# Designing a minibinder against a Rhodospirillales toxin

A leucine flanked by two glycines marks this site on a toxin from Rhodospirillales. It sits in a loop that offers both a hydrophobic side chain and backbone groups for hydrogen bonding, near a helix bearing lysine and arginine.

Target sequence: MCKRLRVSAPAKADLAHIGDHTRRVWGAAQKHKYLGLIKDKFNALRRMPGLGASRNDIAAGLRALMAERHIIFYRETQTELEIVRVLHGNMDVEALREGVLSVEL

Starting 75-residue minibinder: MFEKILKELERLIKEAEKMVRAGDRLSSEYSKLVDKIAKLIDAFEEEMKKGKVSKKEQREFQRLMDKLKKIFSKQ

Predicted complex (target, then binder):
């Protein structure tokens, strides 16, 4: 039972930034490889939404799963698996909260 | 042929259960474990669609998927 994958507008921007940075530093082949690894994690989450750790401390229903050097923030709704943000793993907690909460609106 | 894949999948699921119980789901180690589990599941399901998997093997795979659901339903 797989729900539809929805990538939020902020998460799409996050992925674009990751892709641009990776391409500049490591080239197009590494960009495609790295984004592919993240997309594989999205598919794993569609199949098993419970894989990630609860982050109810940030927002109700929010979960997080590490993908390479980034953290996927996501939630499961009735009909979708929503990718909320994809943020670098070394960001501090307050920046993460602000980034995640801004997606709600 | 698929017995080895199913045994490896069961081993990885048990390891994931230990990490879930320890609250260790934000580590690189857990993330890599998730990747291995997902790859084995995808590979097995592809072979099931091709009709290459016995009924006995399908039942064992279903048991492992039920176990996965149970592990994650607790948190």
């Amino acid at each position: 039972m797989c729900k539809r994958l929805r990538v939020s507008a902020p998460a799409k921007a996050d992925l674009a930034h990751i892709g641009d940075h990776t391409r500049r530093v490591w080239g197009a082949a590494q960009k495609h490889k790295y984004l592919g690894l993240i997309k594989d994690k999205f598919n794993a989450l569609r199949r098993m939404p419970g894989l990630g750790a609860s982050r109810n401390d940030i927002a109700a229903g929010l979960r997080a799963l590490m993908a390479e050097r980034h953290i996927i923030f996501y939630r499961e709704t009735q009909t979708e698996l929503e990718i909320v943000r994809v943020l670098h793993g070394n960001m501090d907690v307050e920046a993460l909260r602000e980034g995640v909460l801004s997606v709600e609106l | 042929m698929f017995e080895k894949i199913l045994k490896e999948l069961e081993r990885l699921i048990k390891e994931a259960e230990k990490m879930v119980r320890a609250g260790d789901r934000l580590s690189s180690e857990y993330s890599k474990l998730v990747d291995k589990i997902a790859k084995l599941i995808d590979a097995f399901e592809e072979e099931m669609k091709k009709g290459k998997v016995s009924k006995k093997e399908q039942r064992e795979f279903q048991r492992l998927m039920d176990k996965l659901k149970k592990i994650f339903s607790k948190q």

All structures and binding outcomes here were computed, not measured. Each trial mutated the baseline, meaning the best binder up to that point.

## 1. S27N, Y30K and E45L

Binder loop residue S27 grazed target M66. On the binder's second helix, Y30 packed against target L51 and L65 and hydrogen-bonded to the L51 backbone, while E45 formed a salt bridge with target R47. Replacing all three brought a large predicted loss. No reliable binding pose emerged. Removing an aromatic anchor and a charge pair together may have been too much, but their effects could not be separated.

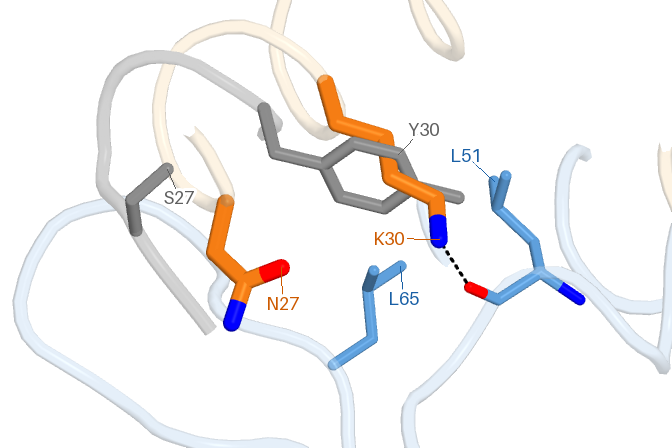
Y30K and S27N with target L51 and L65, showing old side chains in gray, new ones in orange and target residues in blue. Dashes in these pictures mark polar contacts in a single prediction; the discussion ignores those that don't recur across predictions.

## 2. A38V

Binder A38, on helix 2, lightly touched target A44. The predicted effect of valine was positive, and A38V entered the baseline. V38 made light contact with target A44, R47 and M48, suggesting that its two extra methyl groups filled spare room against the target helix.

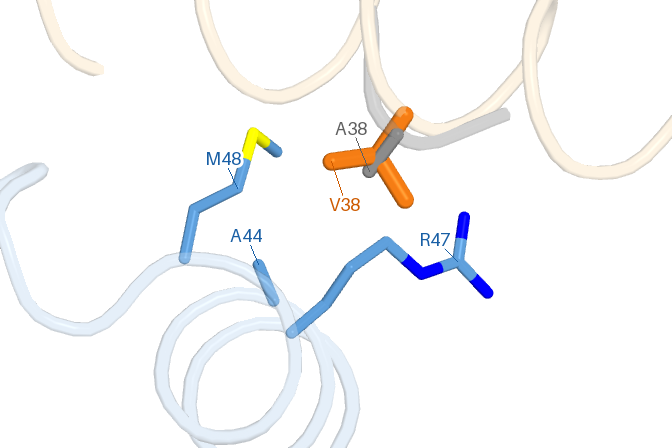
A38V with target A44, R47 and M48.

## 3. R25E

Binder loop residue R25 hydrogen-bonded to the backbone of target G50 and lay against G52 and A53, close to the like-charged R63. Reversing its charge gave a predicted loss. E25 kept only the A53 contact. Glutamate cannot donate hydrogen bonds to backbone carbonyls, which probably mattered more than relieving repulsion.

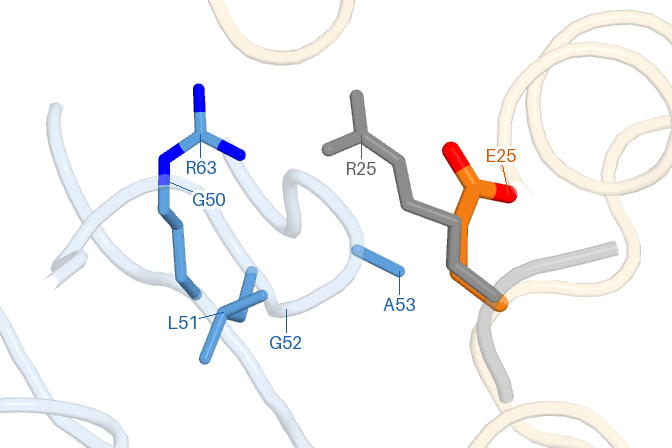
R25E with target G50, L51, G52, A53 and R63.

## 4. L26M

In the same binder loop, L26 rested on target A64 and L65. Methionine left predicted binding about level and was not kept. It contacted target A53, A64 and I71, apparently trading one hydrophobic fit for a comparable one.

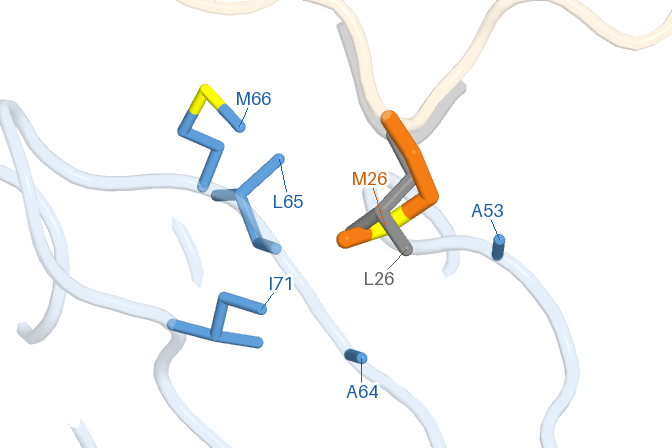
L26M with target A53, A64, L65, M66 and I71.

## 5. R25I and D35W

Binder R25 bonded to the target loop's backbone, and D35, on helix 2, paired with target K41 near the like-charged E68. The predicted effect of these two mutations was negative. I25 touched only target A53, while W35 packed on K41, A44 and L65 and hydrogen-bonded to the M66 backbone. The pose shifted, and binder Y30 lost its packing on target L51. Either tryptophan's bulk or the missing arginine could have been responsible.

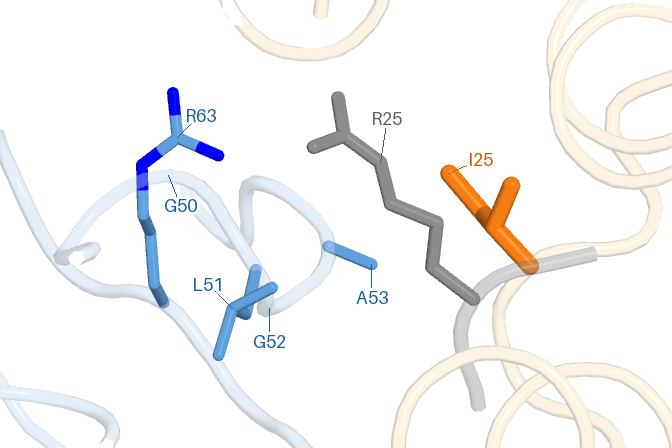
R25I with target G50, L51, G52, A53 and R63.

## 6. S28Q

Binder S28, early in helix 2, only brushed target M66. Glutamine made little predicted difference, so the baseline stood. The longer side chain packed on M66 and hydrogen-bonded to the target's E68 backbone, perhaps gaining no more than it cost to immobilize.

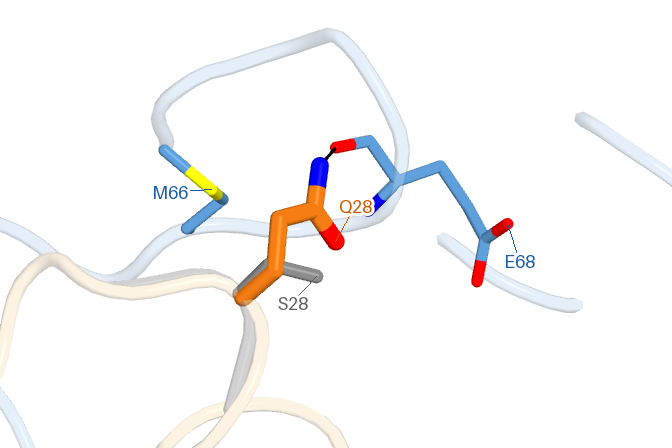
S28Q with target M66 and E68.

## 7. I41V

Binder I41, on helix 2, made light contact with target R47 and M48. Shortening it to valine produced a predicted loss. V41 no longer reached M48, so even that marginal hydrophobic contact may have been useful.

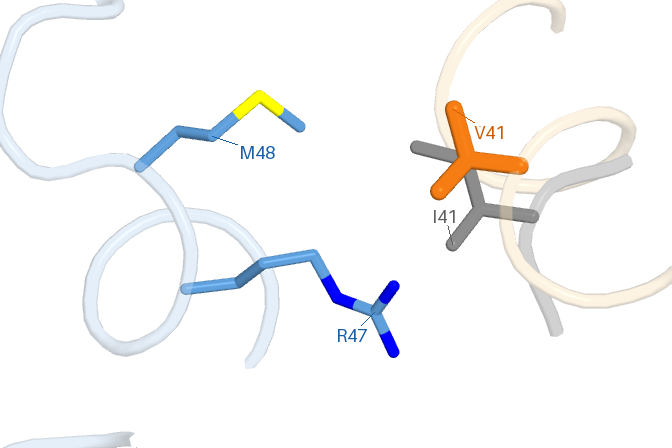
I41V with target R47 and M48.

## 8. D35M

Binder D35 formed a salt bridge with target K41 but also sat near acidic E68. With methionine, the predicted effect was neutral, and the baseline stayed. M35 lay against target D40, K41 and A44. Packing and reduced repulsion plausibly offset the missing salt bridge.

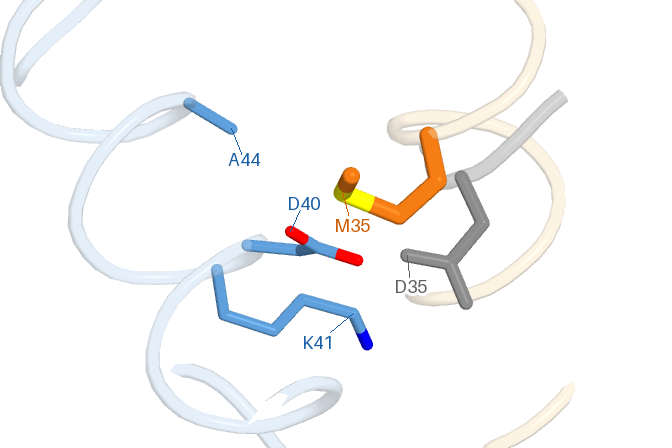
D35M with target D40, K41 and A44.

## 9. I41H

Histidine replaced binder I41, which skimmed target R47 and M48. A predicted loss followed. H41 packed on M48, but binder E45 lost its salt bridge to R47. Taken with the valine result, this suggested that isoleucine's size and shape suited the space.

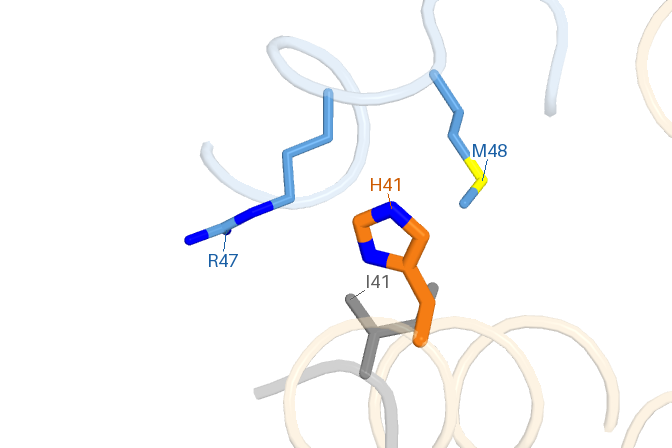
I41H with target R47 and M48.

## 10. R25K and L26S

Binder R25 bonded to the backbone of target G50, and L26 packed on target A64 and L65. The pair of mutations had a negative predicted effect. K25 still formed backbone hydrogen bonds, to target G50 and G52, whereas S26 barely reached A53 and M66. Lost hydrophobic packing was a plausible cause, though neither mutation was tested alone.

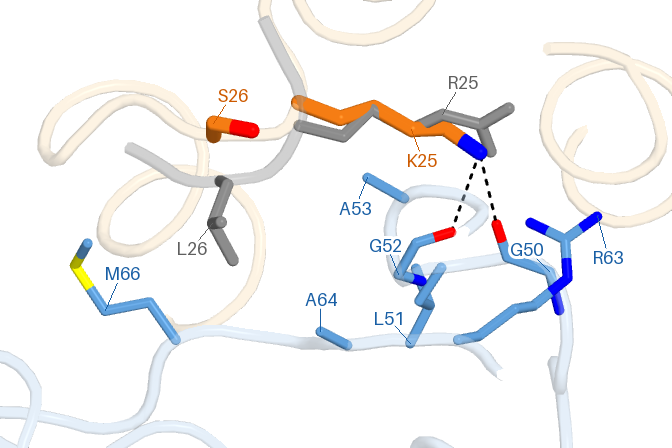
R25K and L26S with target G50, L51, G52, A53, R63, A64 and M66.

## 11. L26M, S28Q and Q75N

Binder L26 packed on target A64 and L65, S28 grazed target M66, and the C-terminal Q75 brushed target S54 and R63. The combination yielded a predicted gain, and all three mutations were carried forward. M26 and Q28 repeated the contacts from their separate trials, while N75 just touched R63. The first two had each been neutral, so small benefits may have accumulated, or Q75N may have contributed.

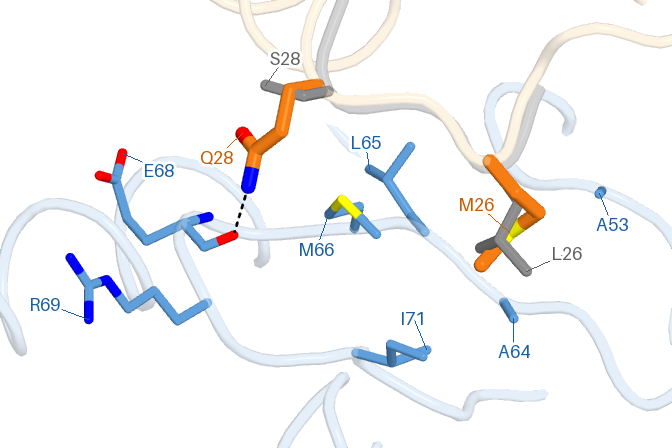
L26M and S28Q with target A53, A64, L65, M66, E68, R69 and I71.

## 12. D35M and D42F

These acidic residues on binder helix 2 both formed salt bridges, D35 with target K41 and D42 with target R47. The predicted effect was positive, and both mutations joined the baseline. M35 packed on target D40, K41 and A44, and F42 on R47. An aromatic ring can lie favorably against arginine, and binder E45 still supplied a countercharge. D35M had been neutral on an earlier baseline, which hinted at a role for F42 without isolating it.

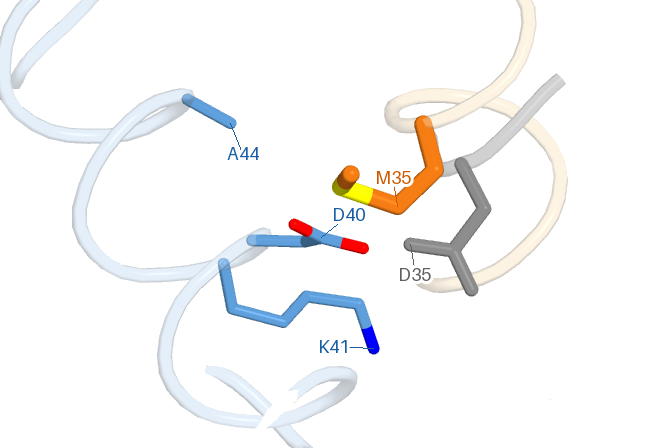
D35M with target D40, K41 and A44.

## 13. V38L, F42I and E45M

Along binder helix 2, V38 packed on target A44, F42 lay against target R47, and E45 formed a salt bridge with that arginine. The predicted loss from changing all three was large. L38 contacted target A44 and M48, and I42 still touched R47, but M45 found no stable partner. Depriving R47 of both ring and countercharge was a likely cause, although leucine might also have crowded the interface.

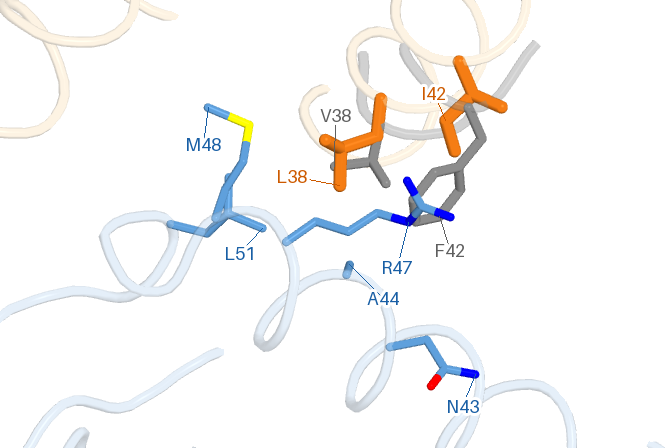
V38L and F42I with target N43, A44, R47, M48 and L51.

## 14. K74R

Binder K74, in the C-terminal tail, had no lasting target contact. Predicted binding was essentially unchanged with arginine, which was not adopted. R74 also stayed clear of the target, as might be expected for a conservative swap outside the interface.

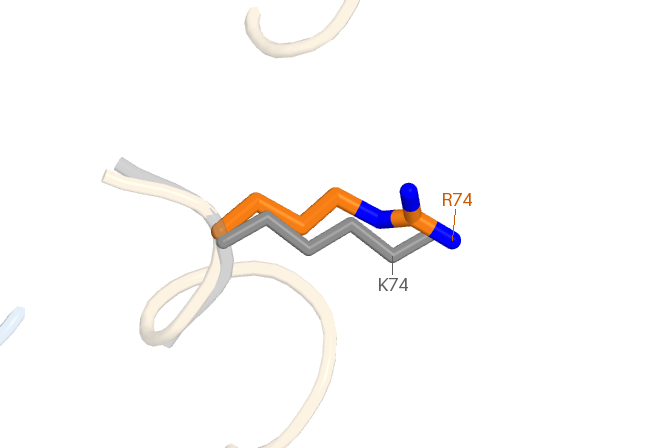
K74R, with no target residue close enough to draw.

## 15. R25W, Q28E and E45R

Binder R25 now bonded to the backbone of target G50, L51 and G52. Binder Q28 contacted target M66 and E68, and E45 paired with target R47. The predicted effect of the three mutations was strongly negative. W25 packed on target G52 and A53 without the hydrogen bonds, and R45 made no steady contact. E28 gained a salt bridge to target K41 but sat near acidic E68. The lost polar anchors probably outweighed the new pairing.

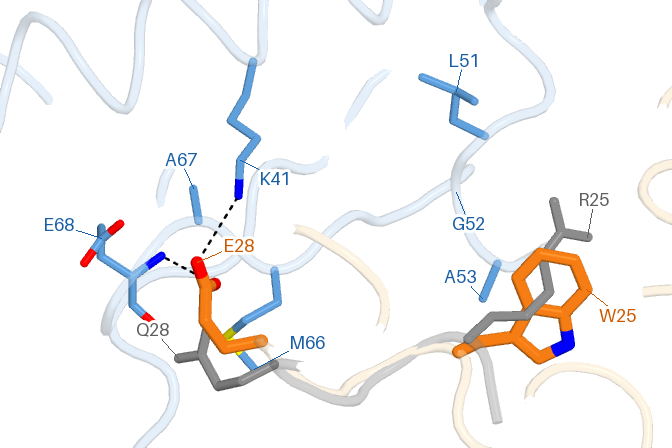
R25W and Q28E with target K41, L51, G52, A53, M66, A67 and E68.

## 16. R25F, Y30F and F72A

Three binder residues gripped the target's glycine-flanked loop: R25 through backbone hydrogen bonds, Y30 by bonding to and packing on L51, and F72, from helix 3, by covering M48, G50 and L51. Mutating them together caused a large predicted loss. F25 touched only target A53, F30 grazed L51 and L65 with no hydroxyl to bond, and A72 reached only G50. Hydrogen bonding and packing both diminished, so no single mutation could be blamed.

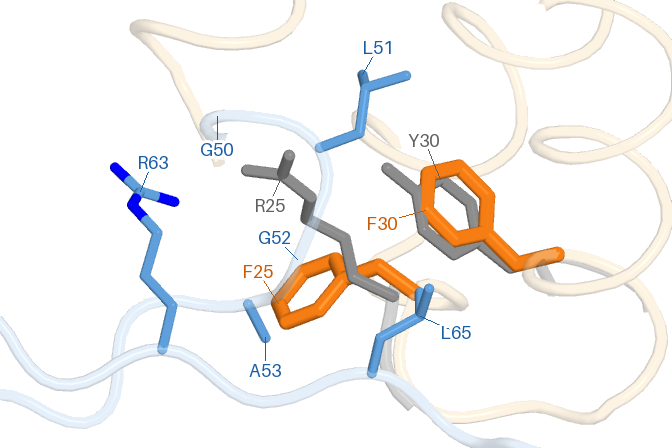
R25F and Y30F with target G50, L51, G52, A53, R63 and L65.

## 17. K14P

Binder K14, in helix 1, had no persistent contact with the target. Proline gave a predicted gain and was kept. P14 made no steady contact either, leaving the result unexplained. Proline usually disrupts helices, so this offered no general rule.

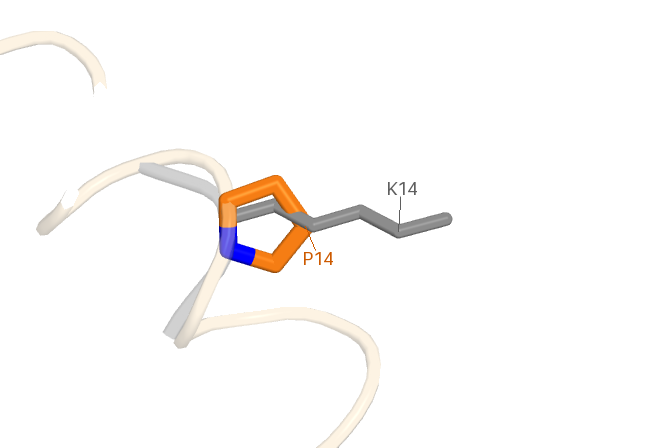
K14P, with no target residue near enough to show.

## The final design

The best design carried K14P, L26M, S28Q, D35M, A38V, D42F and Q75N. Its predicted binding was far better than the starting design's, and its interface was modelled with confidence.

Final sequence: MFEKILKELERLIPEAEKMVRAGDRMSQEYSKLVMKIVKLIFAFEEEMKKGKVSKKEQREFQRLMDKLKKIFSKN

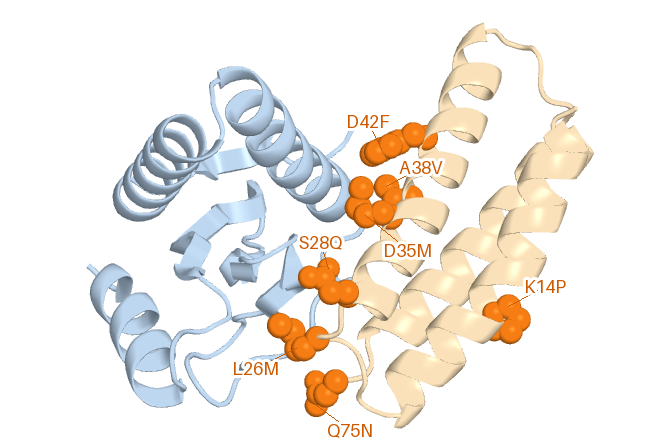
The final complex, with the target in pale blue, the binder in pale orange and side chains that differ from the start as orange spheres.

## What this target wants

At the target's G50–A53 loop, the predictions favored backbone hydrogen bonds surrounded by hydrophobic packing. Binder R25 and Y30 supplied the bonds, while Y30, V34 and F72 enclosed target L51, and binder L68 and F72 covered target M48. Nearby, leucine or methionine at binder position 26 suited target A64, and binder S31 bonded to target K41 and the M66 backbone.

Along the target helix, the predictions favored valine at binder position 38 and isoleucine at 41, with F42 and acidic E45 together against target R47. Binder position 35 accepted aspartate or methionine beside target K41.

The predictions argued against an acid at binder position 25 and against valine or histidine at 41. Every trial replacing binder R25, Y30, E45 or F72 gave a predicted loss, so those residues are best retained, although only R25 among them was ever mutated alone.